Editing a minibinder against an Ensifer barstar domain protein

The target was a barstar (barnase inhibitor) domain-containing protein from Ensifer.

Target sequence: MKHLVIDCQGIATDADLWRRYLAVTNPVAGRDFGCNLDAFWDAVEGGGPGYPGRCKLTFKNAAALNHIKTGSGVSLLDALQNIARAATVVVIEFK

Starting binder: MEKYIENLKKGKYLSKENVAILKEKKAQGVSLEDILKEFKEKMKDVKDEDLKFNILDYVKAYMER

This is the structural model for those sequences.
């Protein structure tokens, strides 16, 4: 099982995160990836656009994402952790 | 399954619905070969070959875990 690491240091916006995600994972149908949390969930738990394949996906320096608020008011890190609890094929970790 | 494929043709990706289908098929003991054949048949009218590849790869990974 491949291991992919996304370094979150220096990320200031959710768009920065998604750009970095695509650069690291280079997924099939990546250009159709919606670059939002719903799209990420569809990709990692359903095989939608942006699906990175079966892998271990690690968000390194993930505390940087606590400073980014989502539309619901929770941090981007909190939102990603919620998705990680549901995902099975893509094993998602935070460091 | 029919609703899932219909939504794909409209560009809607319903990850929860796909996972629910796979969970049921796995509980029923459906073989990997049979479920891949079913998905391929149900998606034959989907023109996006990259998307079909992603879905089949996800299904394979889900059933093998």
């Amino acid at each position: 099982m491949k291991h992919l690491v996304i370094d979150c240091q220096g990320i200031a916006t959710d768009a920065d995160l998604w750009r970095r995600y695509l650069a690291v994972t280079n997924p099939v149908a990546g250009r159709d990836f919606g670059c939002n949390l719903d799209a990420f969930w569809d990709a990692v738990e359903g095989g939608g656009p942006g699906y990175p394949g079966r892998c271990k996906l690690t968000f390194k320096n993930a505390a940087a994402l606590n400073h980014i608020k989502t539309g619901s008011g929770v941090s981007l890190l909190d939102a990603l952790q919620n998705i990680a609890r549901a995902a099975t094929v893509v094993v998602i970790e935070f460091k | 399954m029919e609703k899932y494929i219909e939504n794909l043709k409209k560009g809607k990706y319903l990850s929860k619905e796909n996972v629910a289908i796979l969970k049921e098929k796995k509980a029923q003991g459906v073989s990997l070969e049979d479920i891949l054949k079913e998905f391929k048949e149900k998606m034959k009218d989907v023109k996006d070959e990259d998307l079909k590849f992603n879905i089949l790869d996800y299904v394979k990974a889900y059933m093998e875990r």

All structures and binding outcomes here came from prediction, not from measurement.

1. The first candidate carried Arg65Leu at the binder's C-terminus, where arginine had rested against target Thr88. It was predicted to bind more strongly than the starting design and became the parent sequence, the base for further edits. Leucine kept the same contact, so an uncharged side chain may have better suited the threonine's methyl group.

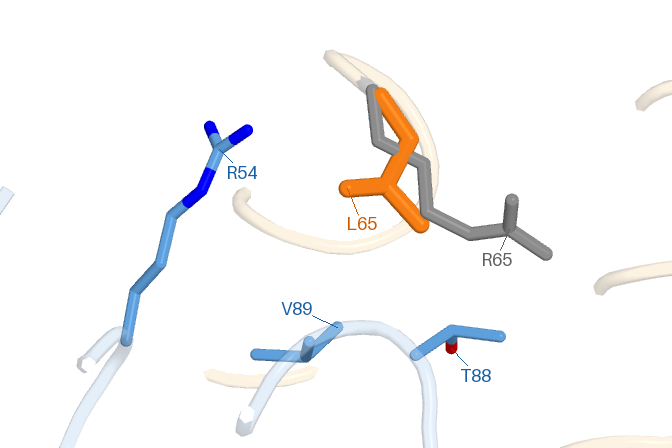
Arg65Leu near target Arg54, Thr88 and Val89, with the old side chain gray, the new one orange and target residues blue. Here and below, any dashes link polar atoms that lie close in one sampled model; the text goes by what most predictions agree on, which may be fewer bonds.

2. This candidate combined Tyr13Ile, Tyr58Leu and Tyr62Asp. Binder loop residue Tyr13 had touched target Pro49, while in the fourth helix Tyr58 had covered target Glu45, Gly46, Gly47, Tyr51 and Val89, and Tyr62 had also met Val89. With these edits, predicted binding came out far weaker than for the parent sequence. No reliable complex emerged, possibly because so much aromatic surface disappeared at once.

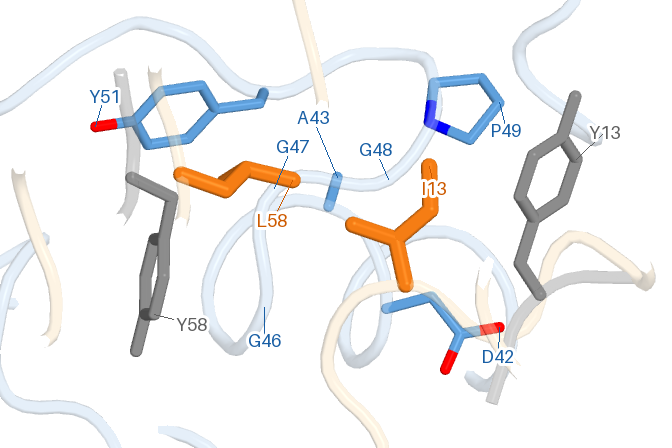
Tyr58Leu and Tyr13Ile overlaid on the parent's pose, near target Asp42, Gly47, Pro49 and Tyr51.

3. Tyr58Trp enlarged the binder ring lying across target Glu45 to Gly47, Tyr51 and Val89. Modelled binding was preserved, and the edit was not adopted. Tryptophan retained those contacts and hydrogen-bonded to the backbone of target Val44. Target Glu45 gained a salt bridge to binder Lys23 but lost binder Val19, so gains and losses may have cancelled.

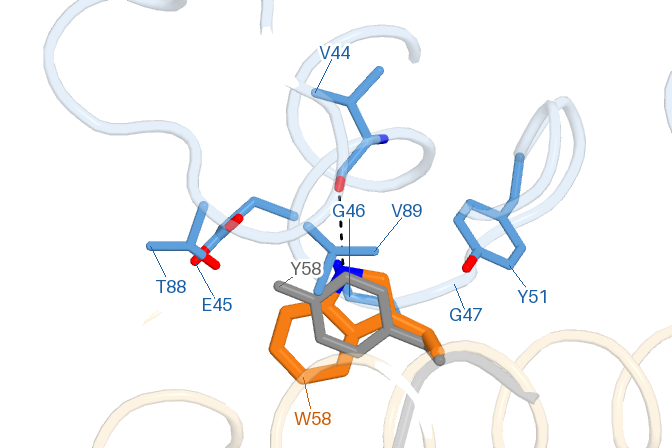
Tyr58Trp among target Val44, Glu45, Tyr51 and Val89.

4. Ser15Pro replaced a serine in the binder's second helix that had sat against target Asp42. Put simply, the binder was predicted to stick more tightly, and this became the parent sequence. Proline met target Trp41, Glu45 and Gly46, while binder Tyr13 reached target Gly48, binder Ile55 reached target Gly47, and binder Tyr58 hydrogen-bonded to the Glu45 backbone. Although binder Lys16 left Trp41, the compact, rigid ring probably helped seat the surrounding surface.

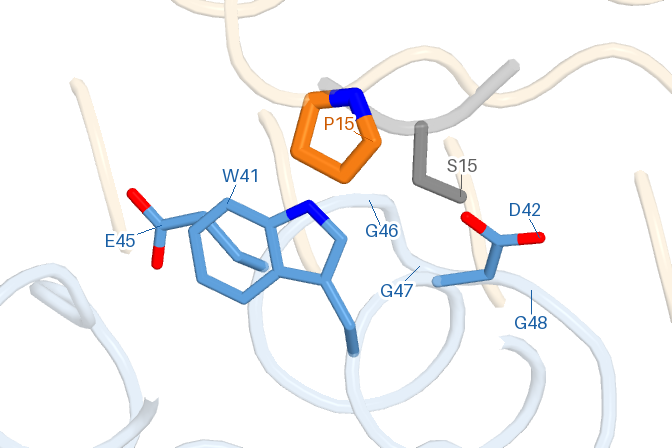
Ser15Pro beside target Trp41, Asp42, Glu45 and Gly46.

5. Asn54Phe changed a fourth-helix residue that had hydrogen-bonded to the backbones of target Val28 and Gly48 and touched Val28 and Tyr51. The prediction made this a far looser binder than the parent sequence, with no dependable bound position. A phenyl ring cannot supply the amide's hydrogen bonds and was probably too bulky between these target loops.

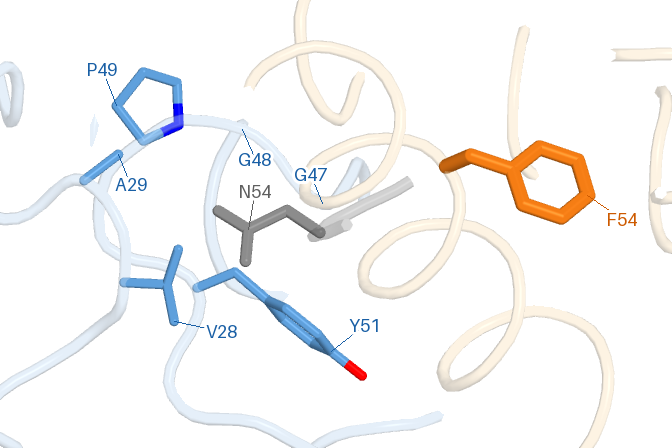
Asn54Phe overlaid on the parent's pose, near target Val28, Gly48 and Tyr51.

6. Next came Tyr58Phe, removing the hydroxyl from a binder residue that had hydrogen-bonded to both the backbone and side chain of target Glu45. This candidate was predicted to bind more weakly than the parent sequence. The ring kept its packing partners but lost those bonds, suggesting that a polar group mattered alongside aromatic surface.

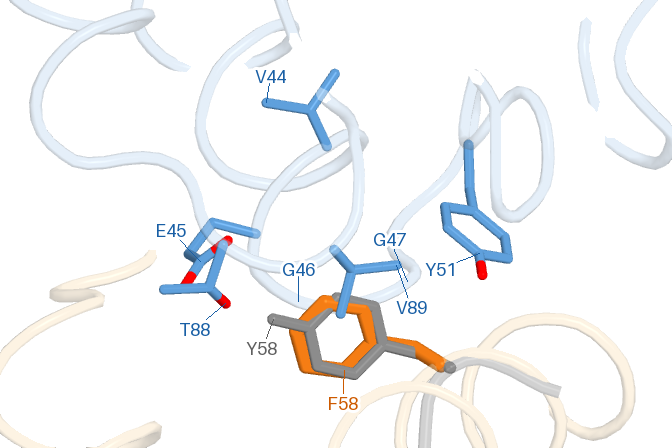
Tyr58Phe among target Glu45, Gly46, Gly47 and Tyr51.

7. Ile55Leu, Tyr58His and Ala61Val all fell in the binder's fourth helix. Ile55 had touched target Gly47, Tyr58 the patch around target Glu45, and Ala61 target Arg54 and Val89. With these edits, computed binding came out much weaker. Histidine kept the Glu45 backbone bond but lost the side-chain bond and packing there, valine lost Val89, and leucine stayed on Gly47. Binder Pro15 also left target Trp41 and Glu45, suggesting a shifted fit that could not be traced to one edit.

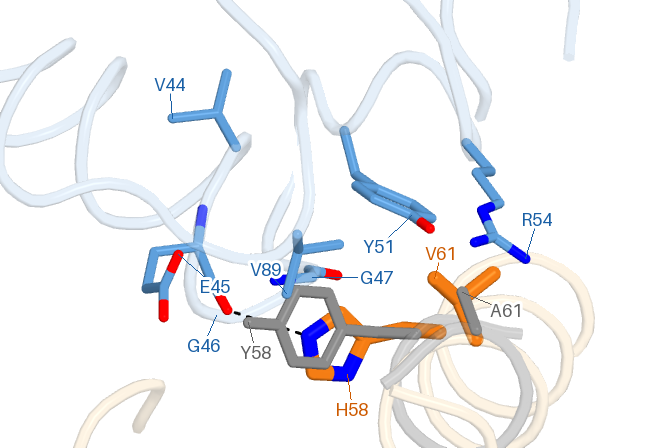
Tyr58His and Ala61Val near target Glu45, Tyr51, Arg54 and Val89.

8. Tyr58Leu, now alone, replaced the binder ring spanning target Glu45 to Gly47, Tyr51 and Val89. Predicted binding was severely impaired, and the binder could not be placed reliably. Glycines leave their backbone exposed to a flat ring, and branched leucine probably covered it poorly while offering no side-chain hydrogen bond.

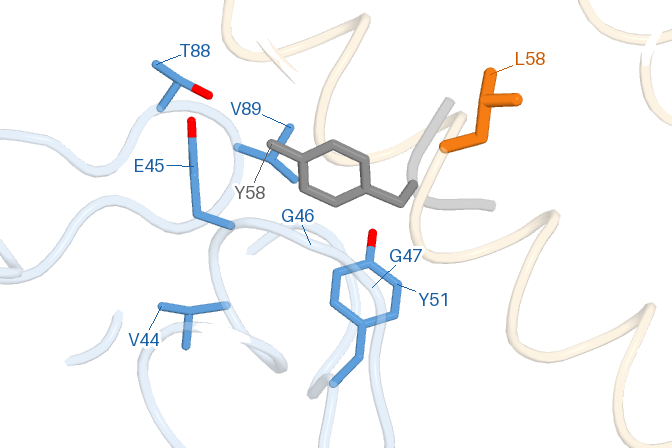
Tyr58Leu overlaid on the parent's pose, near target Glu45, Gly46, Gly47 and Tyr51.

9. This candidate combined Lys10Gln, Asn18Val and Tyr58Trp. Binder Lys10 and Asn18, in the first and second helices, had lacked stable target contacts, while Tyr58 had been bonded to target Glu45. In short, the binder was expected to stick more tightly, and all three edits entered the parent sequence. Tryptophan covered the same patch and bonded to the backbone of target Val44, Val18 grazed target Gly46, and Gln10 made no lasting contact. Tyr58Trp alone had been neutral in an earlier parent, and the contacts did not explain why the combination helped.

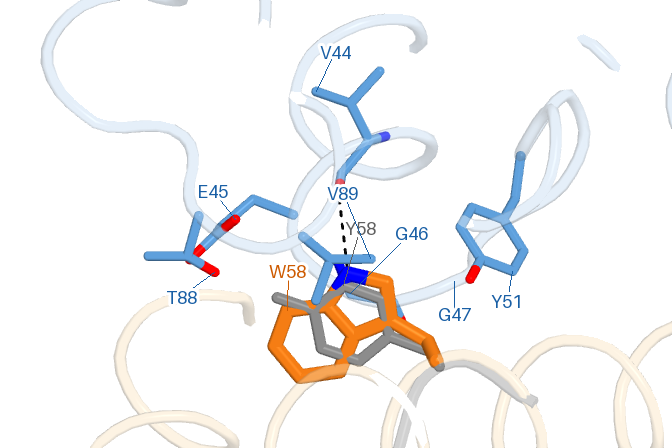
Tyr58Trp beside target Val44, Glu45, Gly46 and Tyr51.

10. Asp57Ile replaced a fourth-helix aspartate that had leaned on target Tyr51 and hydrogen-bonded to it. The edit gave a much looser binder in the prediction, without a trustworthy complex. Isoleucine's side chain cannot accept a hydrogen bond from the tyrosine hydroxyl, which was a plausible cause.

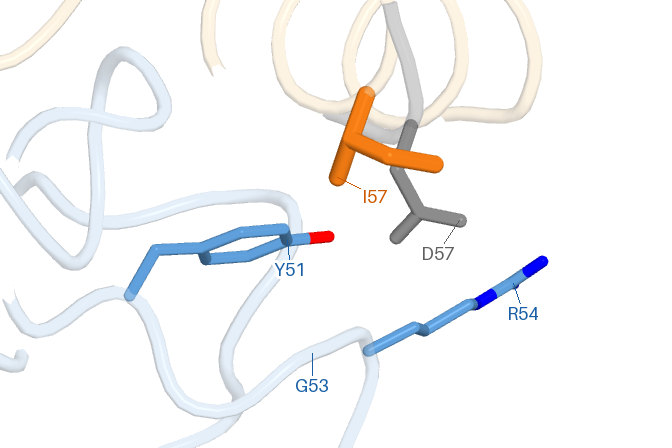
Asp57Ile overlaid on the parent's pose, near target Tyr51, Gly53 and Arg54.

11. Pro15Ser restored the binder's original serine where proline had contacted target Trp41 and Glu45. This candidate was predicted to bind more weakly than the parent sequence. Serine hydrogen-bonded to target Trp41, Asp42 and the Glu45 backbone, yet binder Ile55 lost target Gly47. Hydrogen bonds must compete with water, and these apparently did not make up for proline's fit.

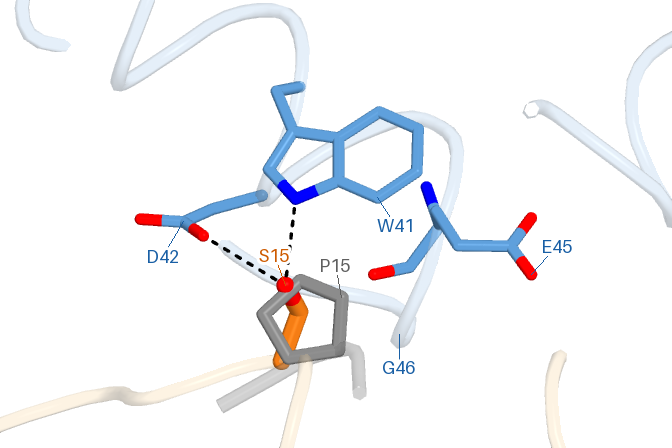
Pro15Ser beside target Trp41, Asp42 and Glu45.

12. Ile55Phe enlarged the binder side chain resting on target Gly47. With this edit, modelled binding came out far weaker. Phenylalanine only brushed target Gly46 and Gly47, binder Tyr13 moved onto those glycines from target Asp42 and Pro49, and binder Pro15 lost target Trp41. The added bulk seemed to disturb its neighbours' packing.

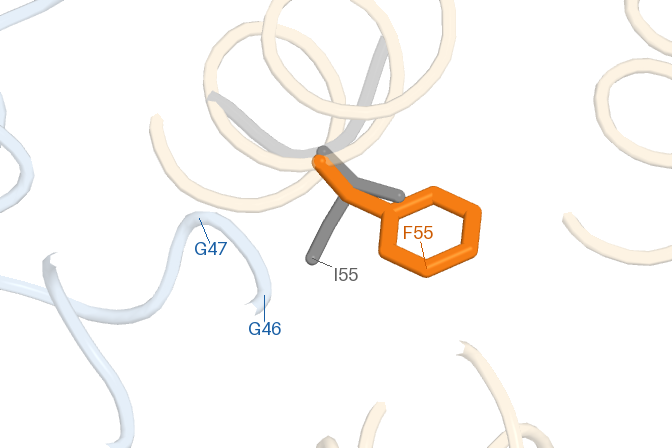
Ile55Phe beside target Gly46 and Gly47.

13. Pro15Ile, Val19Phe and Asp57Ile came together. Binder Pro15 had met target Trp41 and Glu45, second-helix Val19 had skimmed Glu45, and binder Asp57 had bonded to target Tyr51. Predicted binding was greatly impaired, with no credible bound arrangement. Asp57Ile had done similar damage alone, so little could be learned about the other two edits.

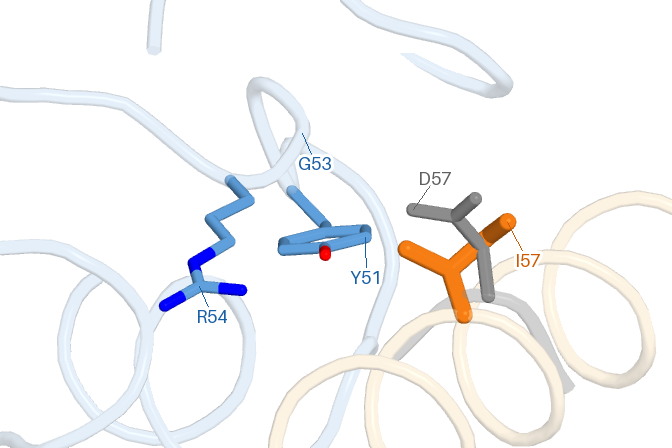
Asp57Ile from this candidate overlaid on the parent's pose, near target Tyr51 and Arg54.

14. Pro15Tyr put a large aromatic at the binder position facing target Trp41 and Glu45. Put simply, the binder was predicted to stick far less tightly. Tyrosine hydrogen-bonded to Trp41 and touched target Asp42 but lost Glu45, and binder Ile55 came off target Gly47. Serine had lost that Gly47 contact too, suggesting that proline helped position the neighbouring helix.

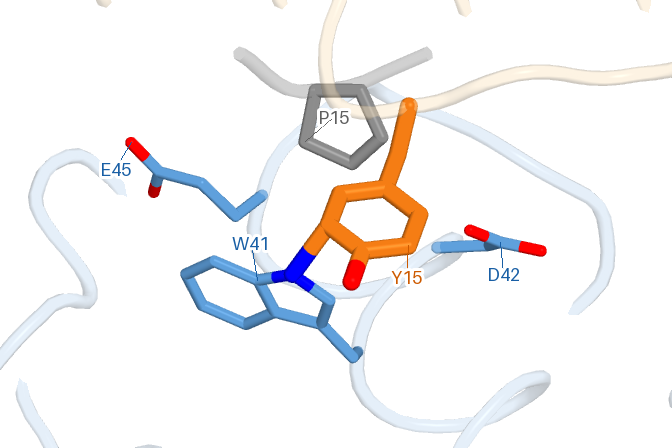
Pro15Tyr beside target Trp41, Asp42 and Glu45.

15. Glu64Gln removed a charge at the end of the binder's fourth helix, in marginal contact with target Arg54. The computed binder was neither tighter nor looser, and the parent sequence kept glutamate. Glutamine's contact was equally faint, so the charge probably contributed little.

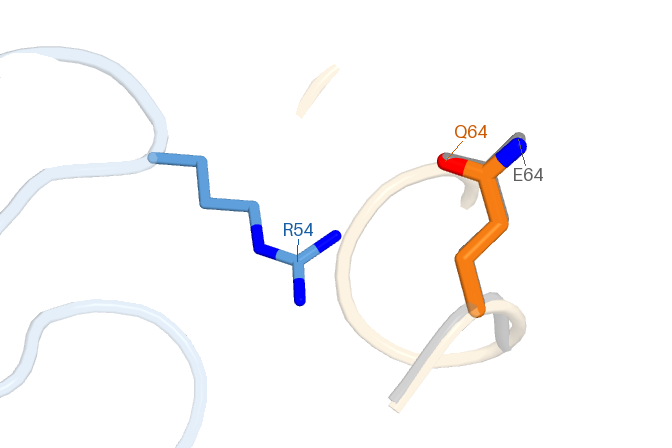
Glu64Gln near target Arg54.

16. Asp57Leu exchanged the binder's hydrogen-bond partner for target Tyr51 with a similarly shaped nonpolar residue. This candidate was predicted to bind much more weakly and found no convincing placement. Since leucine branches farther from the backbone than isoleucine, lost polarity looked a likelier explanation than branching.

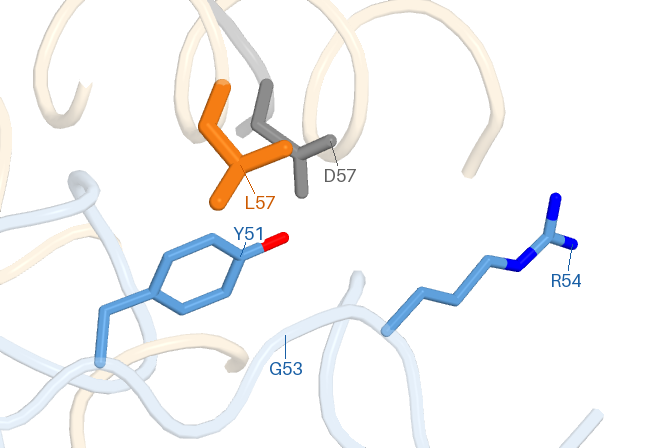
Asp57Leu overlaid on the parent's pose, near target Tyr51, Gly53 and Arg54.

17. Asp57Ser put a small polar residue in place of the binder aspartate bonded to target Tyr51. Modelled binding was sharply impaired, and the complex was again uncertain. Polarity alone appeared insufficient, pointing to a need for aspartate's reach, its charge or both.

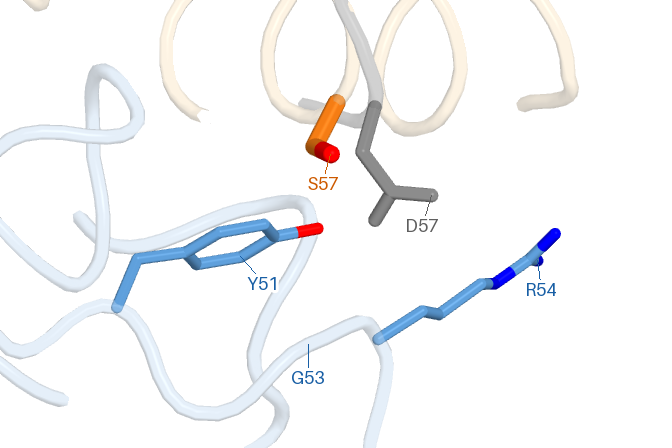
Asp57Ser overlaid on the parent's pose, near target Tyr51, Gly53 and Arg54.

The best design was candidate 9, carrying Lys10Gln, Ser15Pro, Asn18Val, Tyr58Trp and Arg65Leu. It had a confidently modelled interface and was predicted to bind far better than the starting binder.

Final sequence: MEKYIENLKQGKYLPKEVVAILKEKKAQGVSLEDILKEFKEKMKDVKDEDLKFNILDWVKAYMEL

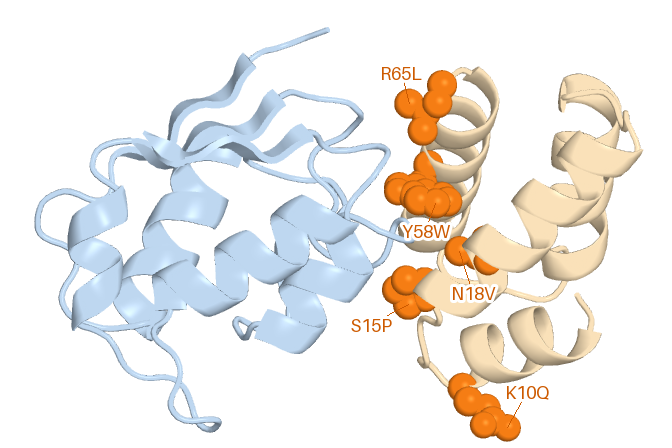
The final complex, with the target pale blue, the binder pale orange and side chains changed from the start as orange spheres.

Overall, the predictions favored a binder whose fourth helix met the target's loops with well-placed polar groups: Asn54 for the backbones of target Val28 and Gly48, and Asp57 for target Tyr51. Binder position 58 did best with a large aromatic able to donate a hydrogen bond, tyrosine or tryptophan, lying over target Glu45 to Gly47. Around that core, they favored compact Pro15 against target Trp41 and Glu45, Ile55 against target Gly47, and nonpolar Leu65 by target Thr88. They disfavored phenylalanine at binder positions 54, 55 and 58, leucine at 58, serine or tyrosine at 15, and every replacement tried for Asp57.